Biochemist: The target is an archaeal DUF5615 domain-containing protein, possibly just one domain of it: MILADENIHYSLIKELRRLGFIVFAIIDTELRGISDIELIELANKRSMIILTRDRDFLKKAIRRKVKTGLIYIAIAITKDNYREIAGLISRHLNRARNNLMIVYRDYVEIISLK

The starting binder is this nanobody: EVQLVESGGGLVEAGGSLRLSCVASGLTLSSYDMAWFRQVPGQEREFVSHITKDGGHTYYADSVKGRFTISRDNAKNAMYLQMNELKPDDTAVYYCAAFDLKSLSIESGGFKLFWGQGTQVTVSS

A model of the two together, with the target as the first chain:
């Protein structure tokens, strides 16, 4: 299961769902404006991998609190690339478990959450 | 009290078929998305299939596409998984889940997500 931060473009959320992923999106809920710590607590409690474009999650003090997995999208999500981004996430999702996965245009990088 | 009860698991030879059922009490399934997951001991739960609350969209893991079919019957408050061409790698405990993608709440400890207790599927070679 994936927990999408409120800054994730909805086209990416819809494409991930089309590819068969269960994606909980903050923008669909009453939780808009949720803090990074609250988002992490929710993801950890429900075993969800966090999907975000917020660079604050790359800071060691914050990312170390994530126990499940963290996907950071390093590029802008556009109408021309959201399918390709979703495809990369789909193929590599198991590698994001317990790690930071940084998504670039056509490849991913796997880094320790520590 | 909410309960999801899976049934239809069992032992089957490779190439065989099984039909799993998930029946709910204490909630109305027409208001929820439904999914099947499976778990082999010592591994994380694996996504199998997902059906939207209106039944308009279905999704499958690549490993089961073309062999498994998810369906729902809101009048019977039930969800089904038809499993054809079963392989030994399909051996697992199968769980149904009901969830509402819009129900996230910090105060209630997350979101509305309900799990069944699971049904064992064993595929012999």
């Amino acid at each position: 299961m994936i927990l999408a931060d409120e800054n994730i473009h909805y086209s990416l959320i819809k494409e991930l769902r089309r590819l068969g992923f269960i994606v909980f999106a903050i923008i669909d809920t009453e939780l808009r404006g949720i803090s990074d710590i609250e988002l992490i607590e929710l993801a950890n409690k429900r075993s969800m991998i966090i999907l975000t474009r917020d660079r604050d999650f790359l800071k060691k003090a914050i990312r170390r609190k994530v126990k499940t997995g963290l996907i950071y999208i390093a590029i802008a999500i556009t109408k021309d690339n959201y399918r390709e981004i979703a495809g990369l996430i789909s193929r590599h999702l198991n590698r994001a478990r317990n790690n930071l996965m940084i998504v670039y245009r056509d490849y991913v990088e796997i880094i320790s959450l520590k | 009290e909410v309960q999801l009860v899976e049934s239809g698991g069992g032992l089957v030879e490779a190439g065989g078929s099984l039909r799993l059922s998930c029946v709910a009490s204490g909630l109305t399934l027409s208001s929820y998305d439904m999914a099947w997951f499976r778990q082999v001991p010592g591994q994380e739960r694996e996504f199998v299939s997902h059906i939207t609350k209106d039944g308009g969209h279905t999704y499958y893991a690549d490993s089961v596409k073309g062999r498994f079919t998810i369906s729902r019957d809101n009048a019977k408050n039930a969800m089904y998984l038809q499993m054809n061409e079963l392989k030994p790698d399909d051996t697992a405990v199968y769980y149904c889940a009901a969830f509402d993608l819009k129900s996230l709440s910090i105060e209630s400890g997350g979101f509305k997500l309900f799990w069944g207790q699971g049904t064992q599927v064993t595929v012999s070679s």

How does it sit?

Structural biologist: Every structure and outcome here is a prediction, with no measured affinity behind it. Numbering runs sequentially along each chain. The binder's CDR3 does most of the touching: Phe99, Leu101, Leu104 and Phe111 surround the target's strand residue Phe24, and Leu113 meets target Met1. Framework residues Phe37 and Phe47 cover target Ile22, while Tyr59 in CDR2 lies against target Arg17, Arg18 and Gly20.

Biochemist: What happens with the CDR3 substitutions Ser108→Asp and Leu113→Phe?

Structural biologist: That mutant ranks far higher and becomes the baseline. Ser108 only grazes target Arg46, whereas Asp108 forms salt bridges with Lys45 and Arg46 on the target's helix. Phe113 keeps target Met1 and also reaches Phe24, and the binder's Ser105 gains a backbone hydrogen bond to Arg46. Charge pairing and fuller packing may both contribute.

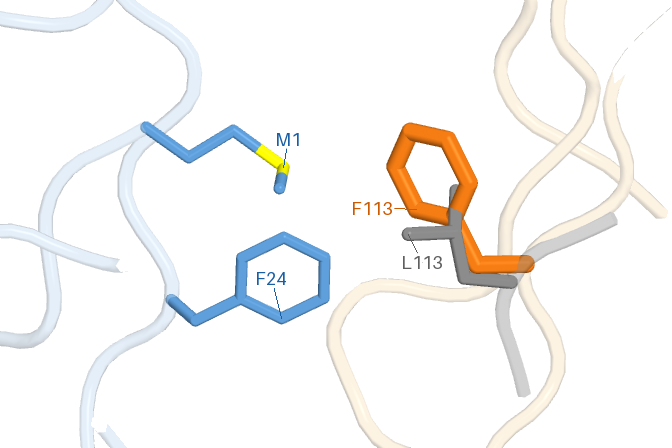
Leu113→Phe beside Met1 and Phe24, with the old side chain gray, the new one orange and target residues blue. Throughout, dashed lines are the polar contacts of just the one model drawn; some don't hold up in repeat predictions, and the text doesn't count them.

Biochemist: And Phe111→Trp with Phe113→Val?

Structural biologist: It underperforms badly in silico, with no reliable placement on the target. In the baseline, Phe111 nestles against target Phe24, Arg46 and Met48. Tryptophan may crowd that space, and valine may fall short of Met1 and Phe24.

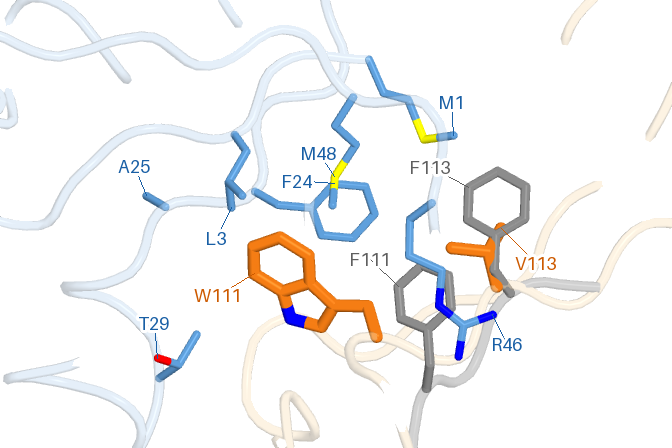
Phe111→Trp and Phe113→Val near target Met1, Phe24, Arg46 and Met48.

Biochemist: What about Leu104→Met and Phe111→Ile?

Structural biologist: The pair ranks far lower. Met104 keeps target Phe24 and picks up Ile26, but loses Leu42 and Met48. Ile111 touches both of those and makes a backbone hydrogen bond to target Arg46, yet the binder loses Ser105's hydrogen bond and Asp108's bridge to Lys45. Swapping greasy side chains seems to disturb the loop's polar contacts.

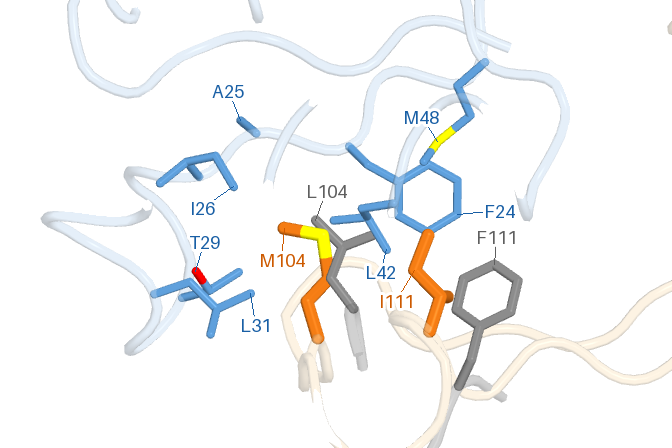
Leu104→Met and Phe111→Ile among target Phe24, Ile26, Leu42 and Met48.

Biochemist: How about Gly56→Arg in CDR2, together with Leu101→Tyr?

Structural biologist: This one outperforms the baseline in silico and replaces it. Leu101 touches only target Phe24, while the larger tyrosine ring also spans Arg17, Ile22 and Val23. Position 56 makes no lasting contact either way, so tyrosine is the likelier contributor, though it isn't tested alone.

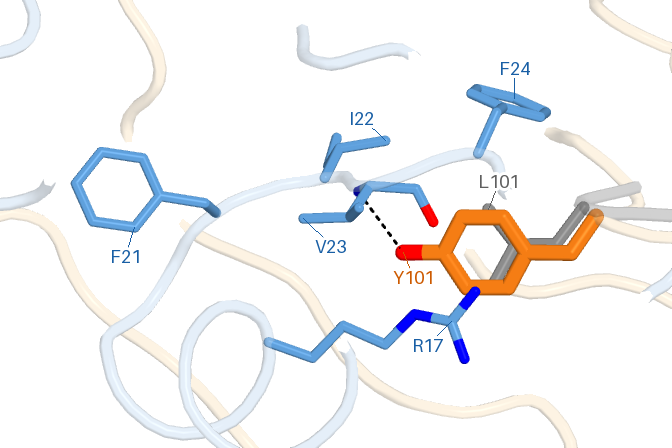
Leu101→Tyr beside target Arg17, Ile22, Val23 and Phe24.

Biochemist: Phe99→Leu with Lys102→Asn?

Structural biologist: It ranks much lower, and its docking is uncertain. Phe99 covers target Ile22 and Phe24, while Lys102 merely brushes Asp28 and Thr29. I suspect the lost ring, but both substitutions could matter.

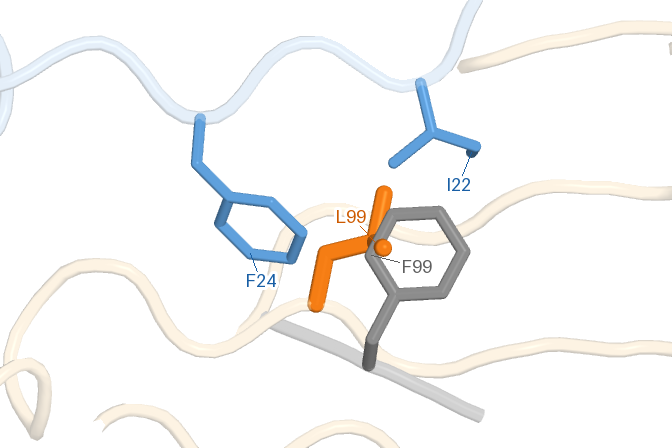
Phe99→Leu next to target Ile22 and Phe24.

Biochemist: Suppose we take Tyr59→Gly and Tyr101→Glu.

Structural biologist: The mutant underperforms heavily in silico and finds no convincing position. Both tyrosines lie against target Arg17, and Tyr59 also meets Arg18. Glutamate could in principle pair with arginine, but any such benefit apparently cannot make up for removing both rings.

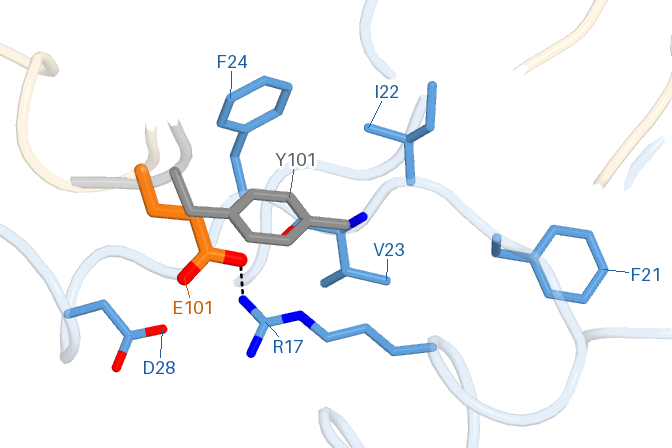
Tyr101→Glu near target Arg17, Ile22, Val23 and Phe24.

Biochemist: What does Tyr101→Gln do alone?

Structural biologist: It too ranks far lower, without a dependable binding mode, and here the cause is isolated. Glutamine can hydrogen-bond, but probably cannot replace a broad ring over target Ile22, Val23 and Phe24.

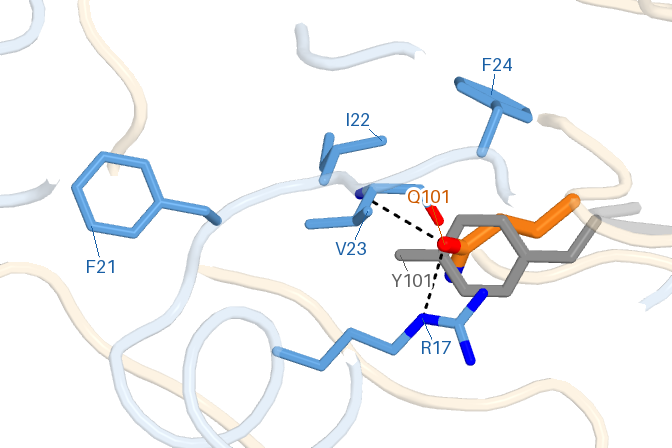
Tyr101→Gln near target Arg17, Ile22, Val23 and Phe24.

Biochemist: And Tyr101→Arg with Ser105→Val?

Structural biologist: Again the mutant ranks much lower, and its placement is unclear. Arginine would bring positive charge toward target Arg17. Ser105 makes a backbone hydrogen bond to target Arg46, and branched valine might distort that stretch of loop.

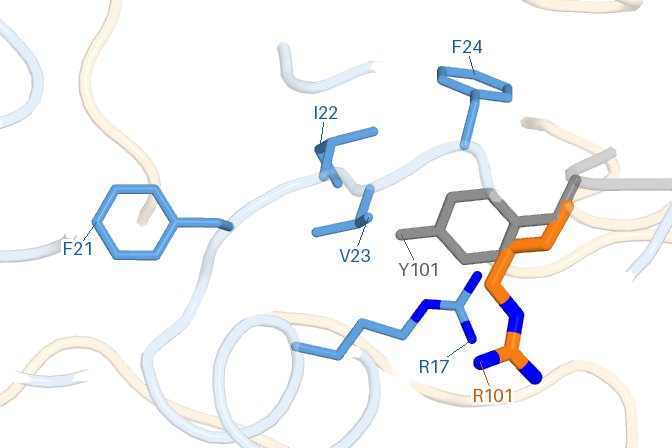
Tyr101→Arg near target Arg17, Ile22 and Phe24.

Biochemist: How does Glu107→Arg with Asp108→Tyr fare?

Structural biologist: It underperforms in silico. Arg107 loses glutamate's backbone hydrogen bond and scarcely reaches target Arg46. Tyr108 leans on target Lys45 but cannot form salt bridges. The binder's Ser105 also loses its hydrogen bond, and Leu104 leaves target Leu31 and Met48. This basic patch appears to prefer an acidic partner.

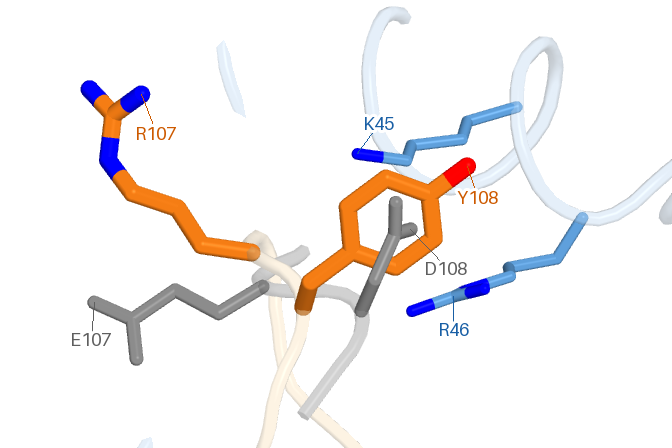
Glu107→Arg and Asp108→Tyr beside target Lys45 and Arg46.

Biochemist: Tyr101→Val plus Leu104→Phe?

Structural biologist: That ranks far below the baseline, with no trustworthy complex. Valine probably covers too little of the tyrosine's site. Leu104 fits among target Phe24, Thr29, Leu31, Leu42 and Met48, where a rigid ring may be too bulky.

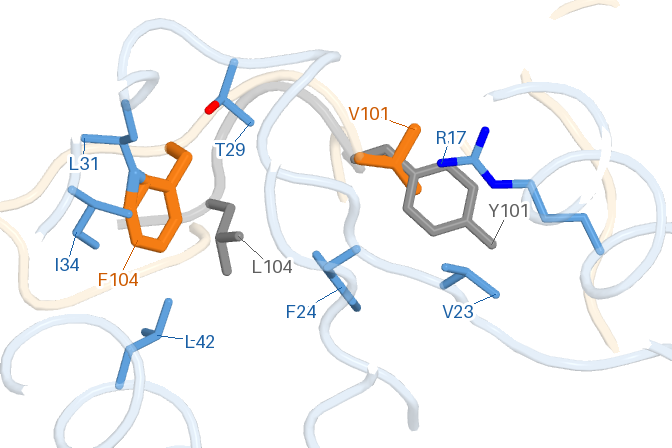
Tyr101→Val and Leu104→Phe near target Arg17, Phe24, Leu31 and Leu42.

Biochemist: What about Ser103→Tyr?

Structural biologist: It ranks higher and is the new baseline. Neither side chain holds a contact with the target. The binder's Phe111 registers a contact with target Met48, but earlier models show that too, so the contacts don't explain the gain.

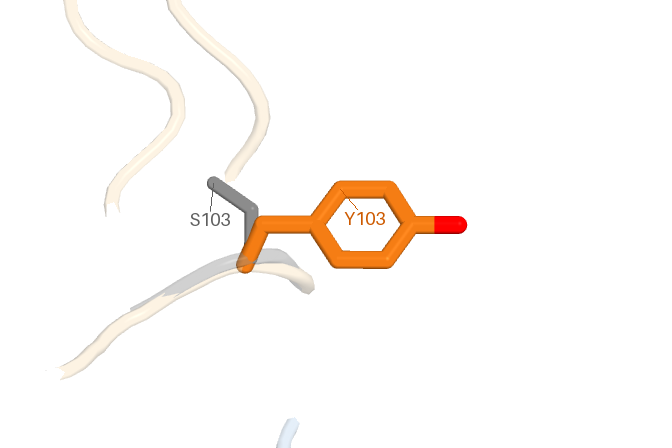
Ser103→Tyr, with no target residue close enough to be drawn.

Biochemist: And Tyr59→Arg with Ile106→Val?

Structural biologist: In silico it underperforms by a wide margin, and the orientation is unresolved. Arginine would replace a ring lying against target Arg17 and Arg18, inviting repulsion. Valine shortens a side chain that rests on target Glu41 and Leu42. Either could be responsible.

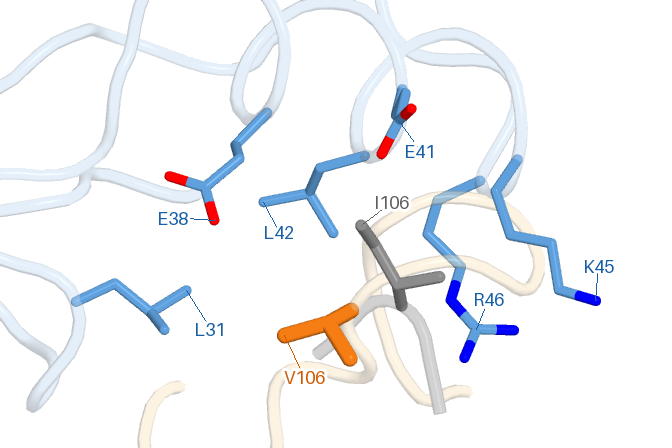
Ile106→Val, laid onto the earlier design's pose, near target Glu41, Leu42 and Arg46.

Biochemist: What comes of Lys102→His and Phe111→Glu?

Structural biologist: They rank lower, despite new polar contacts. His102 hydrogen-bonds to the backbone of target Asp28, and Glu111 forms a salt bridge with Arg46. But position 111 loses target Phe24 and Met48, and the binder's Ile106 shifts from Glu41 and Leu42 toward Ile34, Glu38 and Lys45. The new bonds seem not to repay the lost hydrophobic packing.

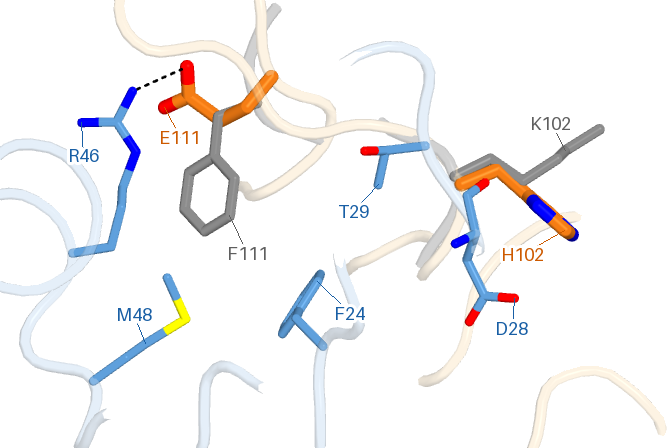
Lys102→His and Phe111→Glu near target Phe24, Asp28, Arg46 and Met48.

Biochemist: Tyr101→Lys by itself?

Structural biologist: It ranks far lower. In the current baseline, tyrosine also hydrogen-bonds to the backbone of target Val23. Lysine loses that bond and the Ile22 and Val23 packing. It still touches Arg17 and Phe24, but its charge probably repels the arginine. The binder's Ser105 and Ile106 also lose their backbone bonds to target Arg46.

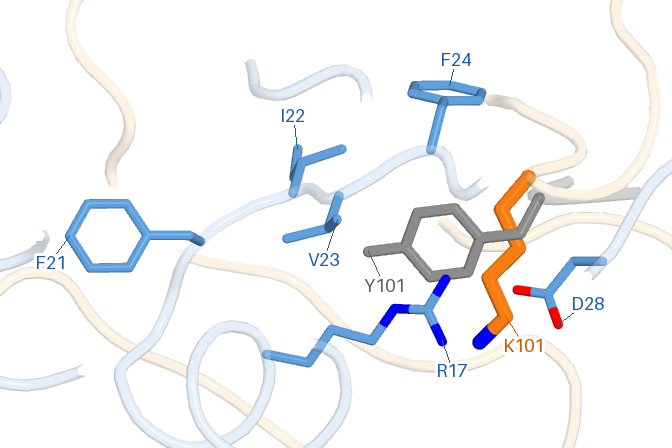
Tyr101→Lys beside target Arg17, Ile22, Val23 and Phe24.

Biochemist: How about Ile106→Leu and Gly109→Asp?

Structural biologist: The mutant ranks about level, so the baseline stays. Leu106 preserves isoleucine's contacts and adds target Lys45, while position 109 finds no lasting partner. Meanwhile the binder's Asp108 loses its bridge to Lys45, and Phe37 leaves target Ile22.

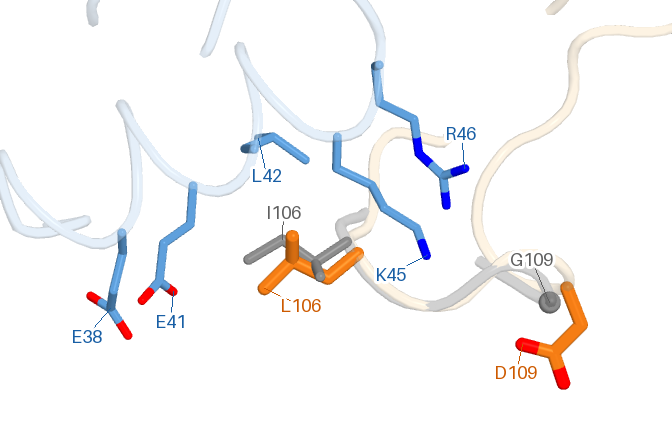
Ile106→Leu and Gly109→Asp with target Glu41, Leu42, Lys45 and Arg46.

Biochemist: Asp100→Leu with Ser105→Gly?

Structural biologist: This underperforms severely in silico, with no clear docking. Asp100 only skims target Phe24, and glycine could still make Ser105's backbone bond, so contacts explain little. These residues may help hold CDR3 in shape.

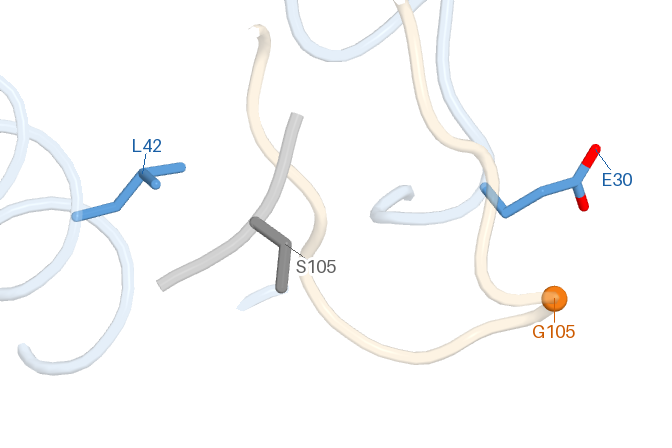
Ser105→Gly, laid onto the earlier design's pose, near target Glu30 and Leu42.

Biochemist: What about Ala35→Val in CDR1, with Asp108→Trp?

Structural biologist: It ranks much lower. Val35 reaches target Ile22 more fully than alanine, but tryptophan gives up the salt bridges and hardly meets Arg46. The binder's Phe37 and Phe47 lose target Ile22 and Gly20 respectively, and Tyr101 loses its hydrogen bond. Removing the aspartate is a plausible cause, though valine may also crowd its neighbors.

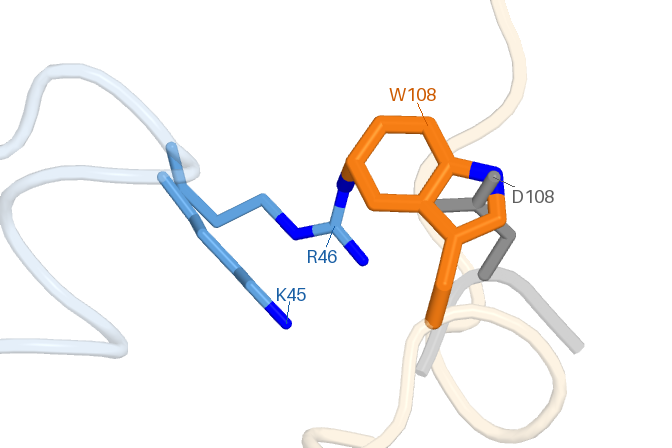
Asp108→Trp beside target Lys45 and Arg46.

Biochemist: And Gly109→Asp alone?

Structural biologist: The ranking is essentially unchanged, and it isn't kept. Like glycine, the aspartate holds no target contact. The binder's His50 meets target Ile22 as Phe37 leaves it, and Asp108 again loses Lys45. Extra negative charge seems to bring little without a partner.

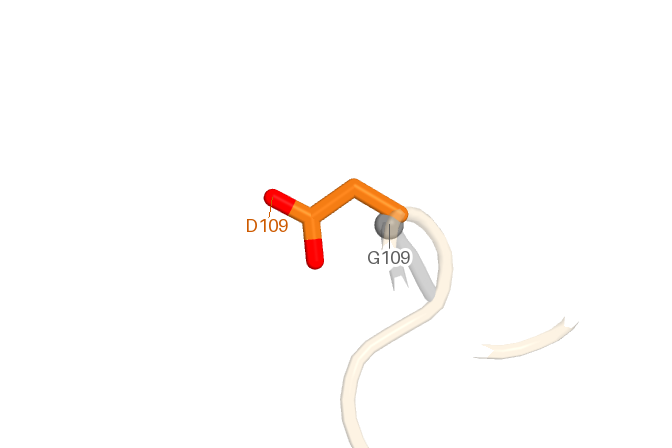
Gly109→Asp, with no target residue near enough to be drawn.

Biochemist: What does the binder's Met34→Leu do?

Structural biologist: It ties with the baseline in silico, near enough, and isn't adopted. Neither side chain at this CDR1 position stays in touch with the target, which fits a neutral result.

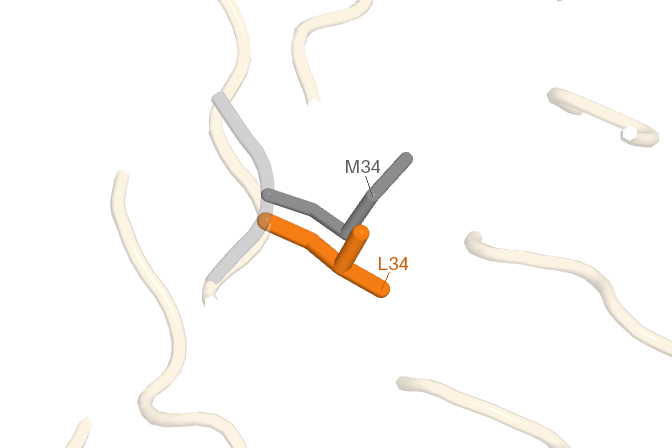
Met34→Leu, with no target residue within drawing range.

Biochemist: Which design comes out best overall?

Structural biologist: The one carrying Gly56→Arg, Leu101→Tyr, Ser103→Tyr, Ser108→Asp and Leu113→Phe. It ranks far higher than the start, although its predicted interface is only moderately confident: EVQLVESGGGLVEAGGSLRLSCVASGLTLSSYDMAWFRQVPGQEREFVSHITKDGRHTYYADSVKGRFTISRDNAKNAMYLQMNELKPDDTAVYYCAAFDYKYLSIEDGGFKFFWGQGTQVTVSS

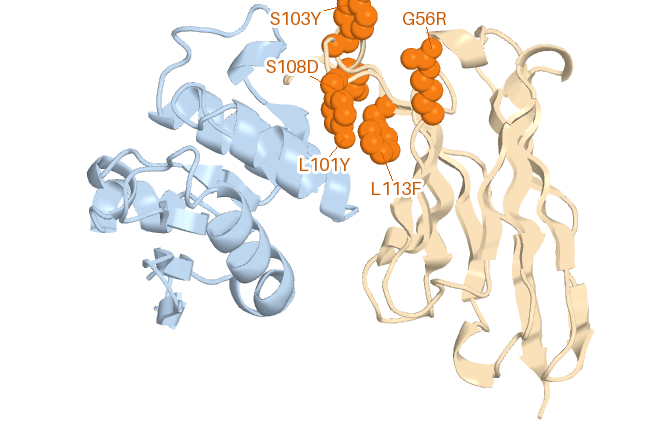
The whole final complex, with the target pale blue, the binder pale orange and side chains that differ from the start as orange spheres.

Biochemist: So what does this target want from a binder?

Structural biologist: The predictions favor a hydrophobic cluster around target Phe24, built from the binder's Phe99, Tyr101, Leu104, Phe111 and Phe113. The evidence is clearest at 101, where tyrosine combines broad packing with a hydrogen bond to target Val23. Preferences at the other four rest on paired substitutions.

Beside that cluster, they favor Asp108 facing target Lys45 and Arg46, and a loop shape that lets binder residues 105 to 107 make backbone hydrogen bonds to Arg46. Isoleucine or leucine suits 106. The binder's Tyr59 covers target Arg17 and Arg18, Phe37 and Phe47 cover Ile22, and Glu44 pairs with target Arg97. Tyrosine is favored at 103 for reasons the contacts don't reveal.

The predictions argue against positive charge near target Arg17, bulky rings in place of Asp108, resizing the side chains around Phe24 in the best design, and trading their hydrophobic packing for polar contacts.